The target was a mono/diheme cytochrome c family protein from Flavobacteriaceae.

Target sequence: MRLYLIVLLIIEYFSFSQNPYSTRDSKNYLSAERTITDTTLTKSIKRGAIIYADFCVQCHMENGDGVRNTYPPLAKADFLLTNKQESIRAIKYGIKGKITVNGGIYNSTMPPLGLYDDEVADVMNYISNSWGNTSKLVTEKDVQLINN

Starting antibody Fv, numbered sequentially along each chain: VH: EVQLQQSGPELVQPGASVKISCKTSGYTFNPLNMHWVKQSHGKSLEWIGGIFAAIDRISYKQSFKDKATLTVDKSSSTAYMELNSLTSEDSAVYYCATRRYDYWGQGTLVTVSA VL: DILLTQSPAILSVSPGERVSFSCRASQSVDEFLHWFQQRINGSPRLLIEYADELVSGIPSRFSGSGSGTDFTLTINSVESEDIADYYCQQRTSLPSTFGSGTKLEIK

This is the structural model for those sequences.
Amino acid sequence: MRLYLIVLLIIEYFSFSQNPYSTRDSKNYLSAERTITDTTLTKSIKRGAIIYADFCVQCHMENGDGVRNTYPPLAKADFLLTNKQESIRAIKYGIKGKITVNGGIYNSTMPPLGLYDDEVADVMNYISNSWGNTSKLVTEKDVQLINN
Amino acid sequence: EVQLQQSGPELVQPGASVKISCKTSGYTFNPLNMHWVKQSHGKSLEWIGGIFAAIDRISYKQSFKDKATLTVDKSSSTAYMELNSLTSEDSAVYYCATRRYDYWGQGTLVTVSA
Amino acid sequence: DILLTQSPAILSVSPGERVSFSCRASQSVDEFLHWFQQRINGSPRLLIEYADELVSGIPSRFSGSGSGTDFTLTINSVESEDIADYYCQQRTSLPSTFGSGTKLEIK
């Protein structure tokens, strides 16, 4: 019964999450002193939200909390916030093997997603600036420099 | 250059099934993430569904959920769409397209004889 | 489903004229509206992503603008090769939807 309830909620959840952008603090990005950089980052975050809903939310959940012992969190995740290049590599090429995130051990496989380098940058900007995370712009060039 | 080569035109009777192939080439990394689109004569484009093989996800427009079946064969870099229980309303050109819609197949004309 | 309404259904212009295509969405799609060209007997060809980003290899006479619900594709100086049907598309809300199209004709 609880398993069927979770499955039904996930299905309804995906239907309702078609507007993941509406609650972001986009107004805060319009301060005059950061207009160019904030506009570029804001557009990237918006595109990234769509990529996240399409490819990432199934495992990492809408709130970025992941699933305990199975899929690591992205919300306030030490791995994401302190290992930018490795996070980019994981999205670009996938990752398998044991990693530690916020003291938890995870040993699942994340497959390569087939995203373009600009899309990897966009989803990095979304996850790195959602759920209380804050990080500087990731560019397509930054992603292009990361090899497996 | 990325290319999507679809199977040739189909003339079929009502109630039959047809399986359209979409062979991809020119990718350095080929994730087989594909969309399928219907275009009836003189009409707009209608999204049928998408298969995102990289994450084992298949999505269908509700009206096609019992009509179309999307599959891939990674070893041959080929995506497939099967249409079942064909009627004259299924007569159309069917396209495959890459996930970002930047590359399209040439289209497959399906004609269901009255 | 998000309805995309394109107007007019047919645009008839002379070579060298500036022409604009309208697309209206039934609800906001932010900047996530895309434009396609389809020549007779051809496959759709992506022209513009994200309202205003010209796709590589598309002539610079094409441009896009808009956000939210109102979007415009513009051809600055129409050429005979631009005779085609033009479609807008949104992908952010499933099912992905296309507009009804605008046919461009040369007088």

Every statement about binding came from a prediction of the interface, with structures and outcomes alike computed, not measured.

The first mutant carried heavy F52Y/I55V in CDR-H2. In the starting design, which served as the template, heavy Phe52 made no consistent contact and heavy Ile55 lay against target Phe55. When the pair was introduced, predicted binding improved. The pose shifted, Tyr52 packed against target Asp54 and Phe55, and Val55 kept the Phe55 contact while adding a backbone hydrogen bond to target Gln58. Fuller coverage of this target helix probably explained the gain, and the mutant became the template.

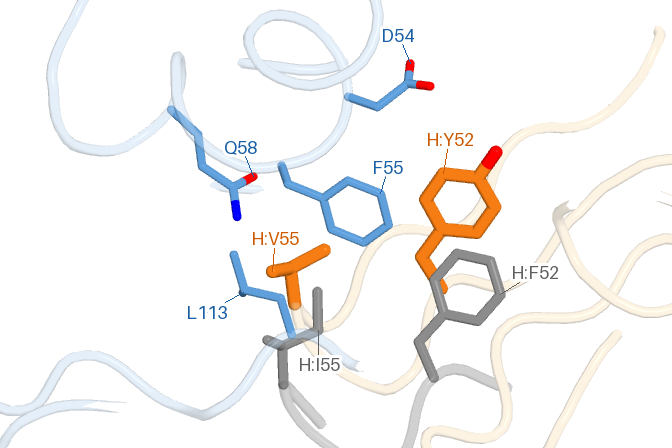
Heavy F52Y/I55V, with old side chains in gray, new ones in orange, and target Asp54, Phe55, Gln58 and Leu113 in blue. Dashes in these pictures mark polar contacts in a single prediction; the discussion ignores those that don't recur across predictions.

Heavy R100F and light E53K replaced two charged residues. Heavy Arg100 in CDR-H3 had formed a salt bridge with target Asp118 and touched Glu119, while light Glu53 in CDR-L2 had paired with target Arg47. Predicted binding strength seemed far lower than for the template. The mutant could not be placed reliably on the target. Lost charge complementarity was a likely cause, since phenylalanine cannot pair with an acid and lysine would repel Arg47.

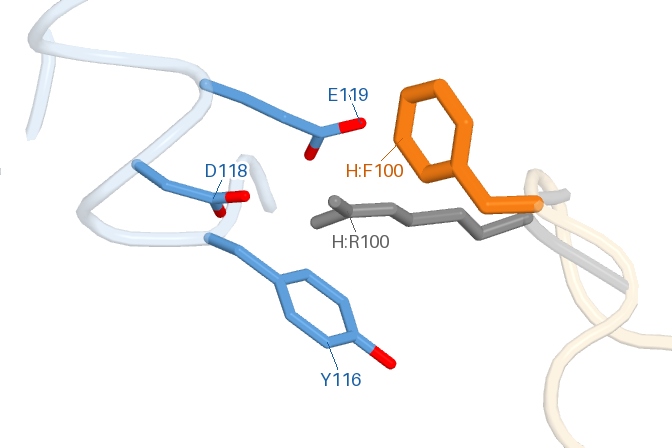
Heavy R100F laid onto the template's pose, with target Tyr116, Asp118 and Glu119.

Heavy D56E/I58E altered CDR-H2 residues that had no lasting contact with the target. As a result, predicted affinity was neither gained nor lost. Neither glutamate engaged the target, which probably explained the tolerance, although the pose moved and heavy Arg100 acquired a salt bridge to target Glu119. The template was retained.

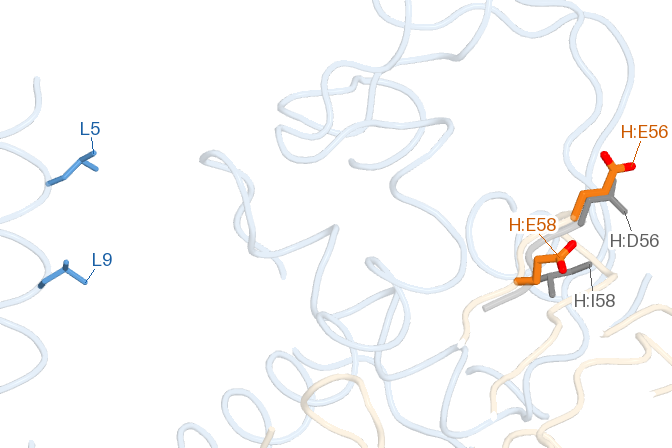
Heavy D56E/I58E, with target Leu5 and Leu9.

Heavy Y52F/V55I restored the original residues facing target Asp54, Phe55 and Gln58, and light S96A changed a noncontacting CDR-L3 position. When these were introduced into the template, modelled binding weakened. Heavy Phe52 lost the tyrosine's contacts, and heavy Ile55 still met target Phe55 but lacked the bond to Gln58. Heavy Phe29 also left target Pro112. The reversions were the likely cause, and a new salt bridge between light Asp52 and target Lys43 apparently did not compensate.

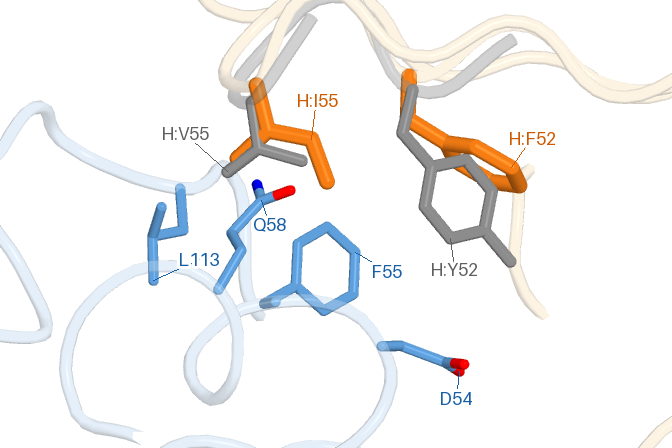
Heavy Y52F/V55I, with target Asp54, Phe55, Gln58 and Leu113.

Heavy V55I was next combined with light L94R. Heavy Val55 had contacted target Phe55 and Gln58, whereas light Leu94 in CDR-L3 had no regular partner. Computed binding strength seemed level with the template, which was kept. Heavy Ile55 preserved both the packing and the backbone hydrogen bond, and light Arg94 formed a salt bridge with target Asp54. This tolerance of isoleucine suggested that heavy Tyr52 had mattered more than Val55 in the earlier gain.

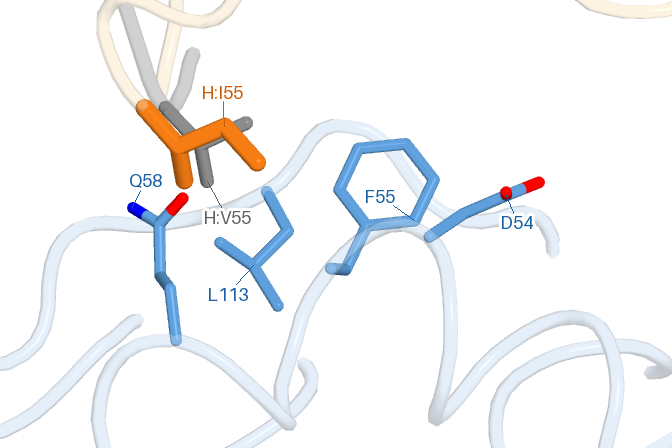
Heavy V55I, with target Asp54, Phe55, Gln58 and Leu113.

Heavy N33R was tested with light Y50D/T92S. Heavy Asn33 in CDR-H1 had hydrogen-bonded to the backbone of target Leu113, light Tyr50 in CDR-L2 had rested on target Arg47, and light Thr92 in CDR-L3 had grazed target Ile50. The substitutions resulted in a large loss of predicted affinity. Arg33 reached target Tyr116 and paired with Glu119, Asp50 paired with target Arg47 and made a backbone hydrogen bond to Lys43, and Ser92 was disengaged. In the shifted pose, heavy Phe29, Tyr52 and Ala54 lost target Pro112, Asp54 and Leu113, respectively. The new salt bridges appeared to come at the expense of more valuable packing.

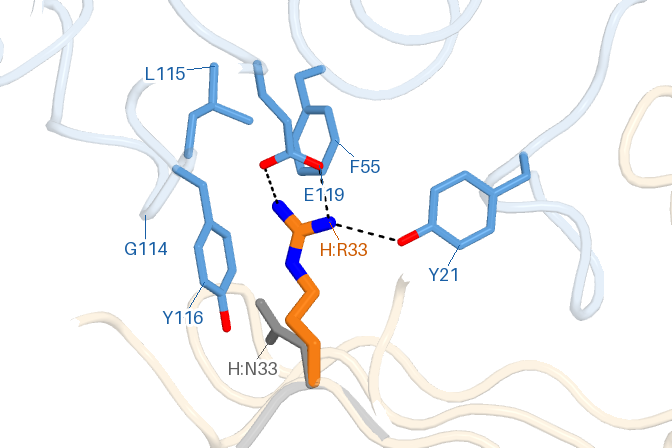
Heavy N33R, with the template laid onto the new pose and target Tyr21, Phe55, Gly114, Leu115, Tyr116 and Glu119 drawn.

Heavy I58L and light S93K changed CDR-H2 and CDR-L3 positions that lacked stable contacts. When they were introduced, predicted binding was left essentially unchanged. The pose shifted, but neither new side chain found a partner, suggesting that these positions contributed little. Neither substitution was carried forward.

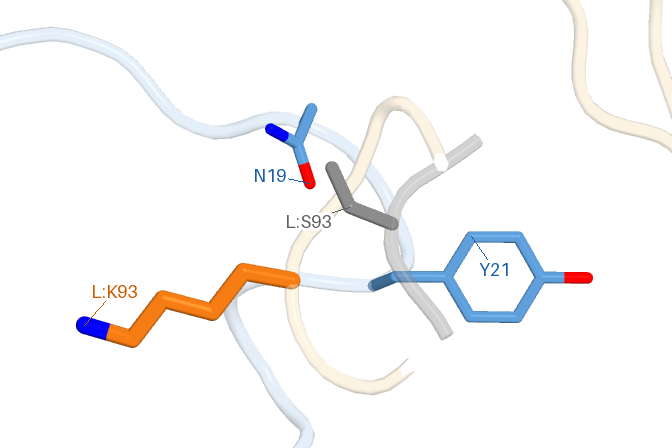
Light S93K, with target Asn19 and Tyr21.

Heavy P31S/V55I was combined with light T92I. Heavy Pro31 in CDR-H1 had sat against target Gly114, heavy Val55 had engaged target Phe55 and Gln58, and light Thr92 had brushed target Ile50. Modelled binding strength seemed level with the template, which stayed in place. Ser31 only skimmed Gly114, Ile55 retained Phe55 without the Gln58 bond, and Ile92 remained marginal. Heavy Phe29 lost target Pro112, while heavy Arg100 gained a salt bridge to target Glu119, so small losses and gains may have cancelled.

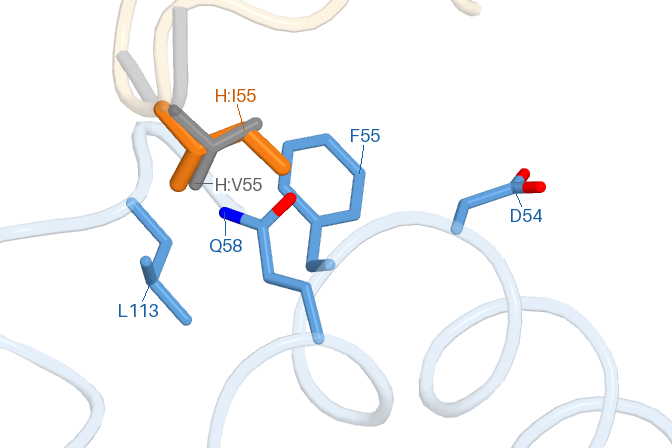
Heavy V55I, shown with target Asp54, Phe55, Gln58 and Leu113.

Heavy R57L was paired with light V29W/Y50Q. Heavy Arg57 in CDR-H2 had hydrogen-bonded to the backbone of target Asp54, light Val29 in CDR-L1 had no persistent contact, and light Tyr50 had covered target Arg47. As a result of these substitutions, much of the predicted affinity was lost. No dependable pose emerged. Removal of a hydrogen-bond donor, loss of aromatic packing or crowding by the tryptophan could each have contributed.

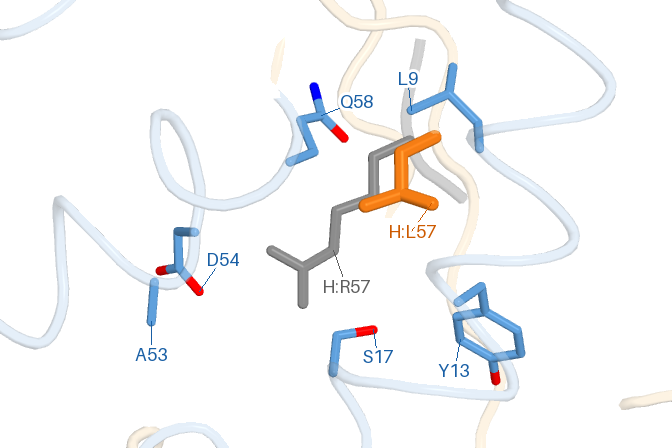
Heavy R57L laid onto the template's pose, with target residues including Ala53, Asp54 and Gln58.

Heavy N33L and light Y50E replaced the residues that met the target's Leu113 backbone and Arg47, respectively. When they were introduced into the template, predicted binding weakened. Heavy Leu33 packed against target Phe55, and light Glu50 lay along target Arg47 and formed a salt bridge with it. The pose moved and, despite some gains elsewhere, heavy Phe29 lost target Pro112 and Gly114, and heavy Asp102 lost its hydrogen bond to target Tyr116. A leucine side chain cannot reproduce the asparagine's bond, which may have loosened the hold on this target loop.

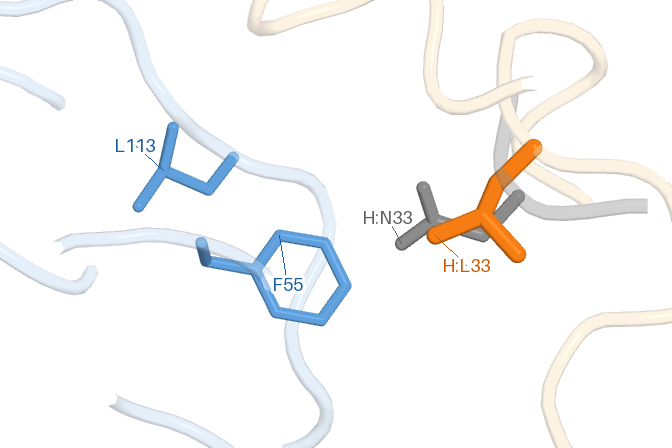
Heavy N33L, with target Phe55 and Leu113.

Heavy N33R/Y52V with light Y50F changed the same two positions, along with the tyrosine that covered target Asp54 and Phe55. Predicted binding strength seemed far lower than for the template. Heavy Arg33 contacted target Phe55, Glu119 and the Gly114 backbone, heavy Val52 retained only target Phe55, and light Phe50 stayed on target Arg47. Although new salt bridges formed, the altered pose separated heavy Phe29 from target Pro112 and heavy Val55 from target Phe55. The long arginine and the smaller residue at heavy 52 plausibly disturbed the fit together.

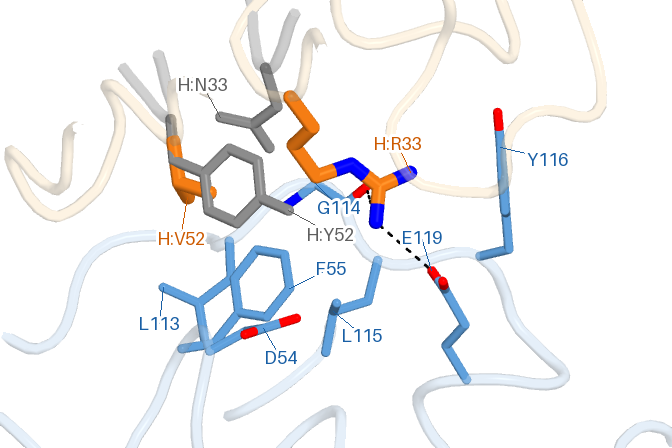
Heavy N33R/Y52V, with target residues including Asp54, Phe55, Leu113, Gly114 and Glu119.

Heavy R57K was combined with light T92I/L94Y. Heavy Arg57 had bonded to the backbone of target Asp54, light Thr92 had just reached target Ile50, and light Leu94 had been unengaged. As a result of the substitutions, predicted affinity was gained. In a shifted pose, Lys57 hydrogen-bonded to the backbones of target Ala53 and Asp54, and Ile92 lightly touched target Arg24 and Ile50. Tyr94 packed against target Tyr21 and Arg24 and hydrogen-bonded to Asp54. Its ring and hydroxyl may have extended the interface in a way that arginine there had not, although no substitution was tested alone. This mutant became the template.

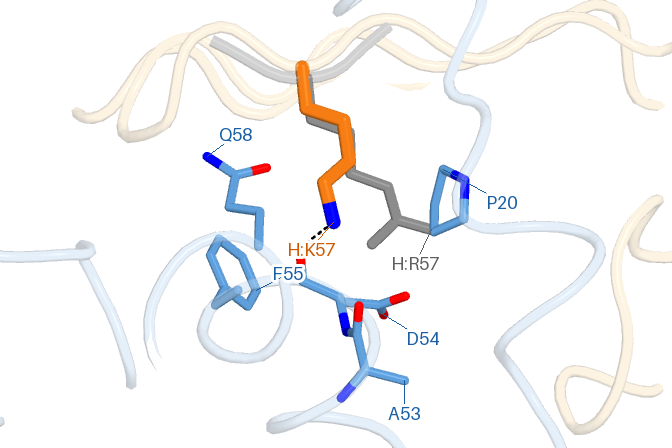
Heavy R57K, with the preceding design laid onto the new pose and target Pro20, Ala53, Asp54, Phe55 and Gln58 drawn.

Heavy P31S/A54G changed residues that lay against target Gly114 and Leu113, respectively. When the pair was introduced into the template, computed binding weakened. Ser31 made only glancing contact with Gly114, and Gly54 left Leu113 and merely brushed target Pro111 and Pro112. Heavy Phe29 lost target Pro112, although heavy Lys57 and light Tyr94 added contacts with target Asp54. Because P31S had been tolerated in another combination, loss of the alanine methyl group was the likelier cause.

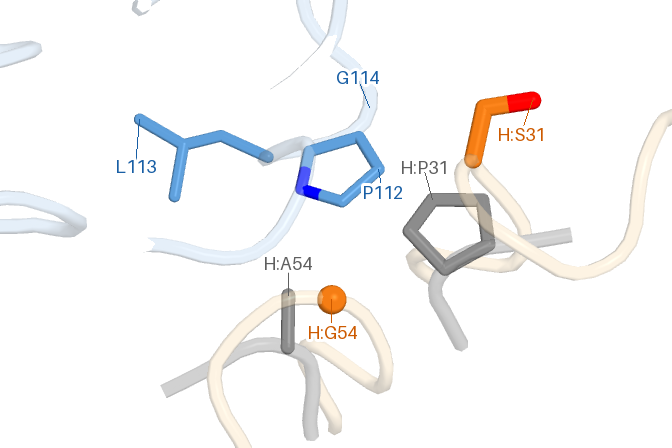
Heavy P31S/A54G, with target Pro112, Leu113 and Gly114.

Light D30G/Y50P replaced a CDR-L1 aspartate that grazed target Lys46 and the tyrosine resting on target Arg47. Predicted binding strength seemed far lower than for the template. Light Gly30 had no consistent contact, and light Pro50 scarcely reached Arg47. Loss of the aromatic surface probably contributed, and both glycine and proline could have altered the conformation of their loops.

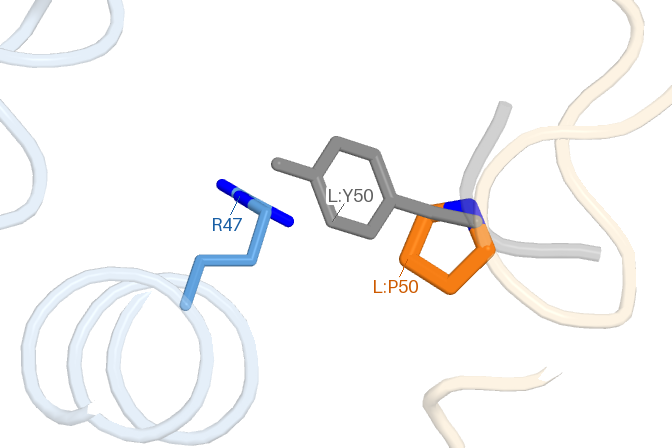
Light Y50P, with target Arg47.

The best design overall carried heavy F52Y/I55V/R57K and light T92I/L94Y. It was predicted to bind far better than the starting design, through a confidently modelled interface.

Final sequence: VH: EVQLQQSGPELVQPGASVKISCKTSGYTFNPLNMHWVKQSHGKSLEWIGGIYAAVDKISYKQSFKDKATLTVDKSSSTAYMELNSLTSEDSAVYYCATRRYDYWGQGTLVTVSA VL: DILLTQSPAILSVSPGERVSFSCRASQSVDEFLHWFQQRINGSPRLLIEYADELVSGIPSRFSGSGSGTDFTLTINSVESEDIADYYCQQRISYPSTFGSGTKLEIK

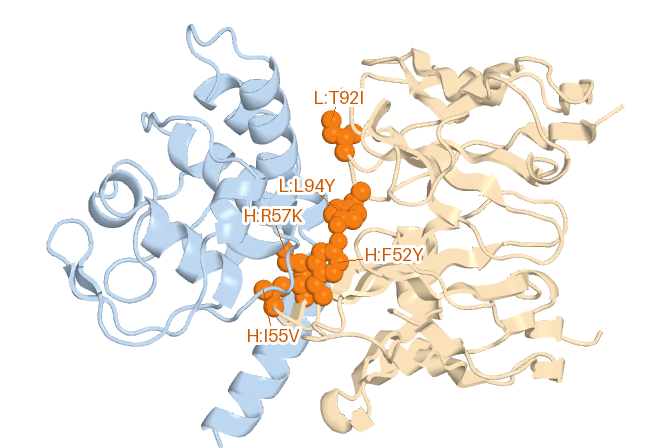
The whole final complex, with the target in pale blue, the binder in pale orange and side chains that differ from the start as orange spheres.

Taken together, the predictions favored tyrosines at heavy 52 and light 94, which surrounded target Asp54 and extended to Phe55, Tyr21 and Arg24. These were supported by a branched aliphatic residue at heavy 55 and a hydrogen-bond donor such as lysine at heavy 57. The target loop from Pro112 to Gly114 appeared to suit close packing by heavy Phe29, Pro31 and Ala54, with the compact, polar heavy Asn33 bonding to its backbone. Charges were matched on either side: heavy Arg99 and Arg100 met target Glu119 and Asp118, beside the bond from heavy Asp102 to target Tyr116, while light Glu31 and Glu53 met target Lys46 and Arg47, reinforced by the rings of light Phe32 and Tyr50.

The predictions disfavored mutants that broke this charge pattern, replaced heavy Asn33 or light Tyr50, or trimmed heavy Tyr52 or Ala54, although each such change was made alongside others. Substitutions at noncontacting heavy 56 and 58 and light 93 offered no evident benefit, and extra salt bridges generally did not make up for lost packing.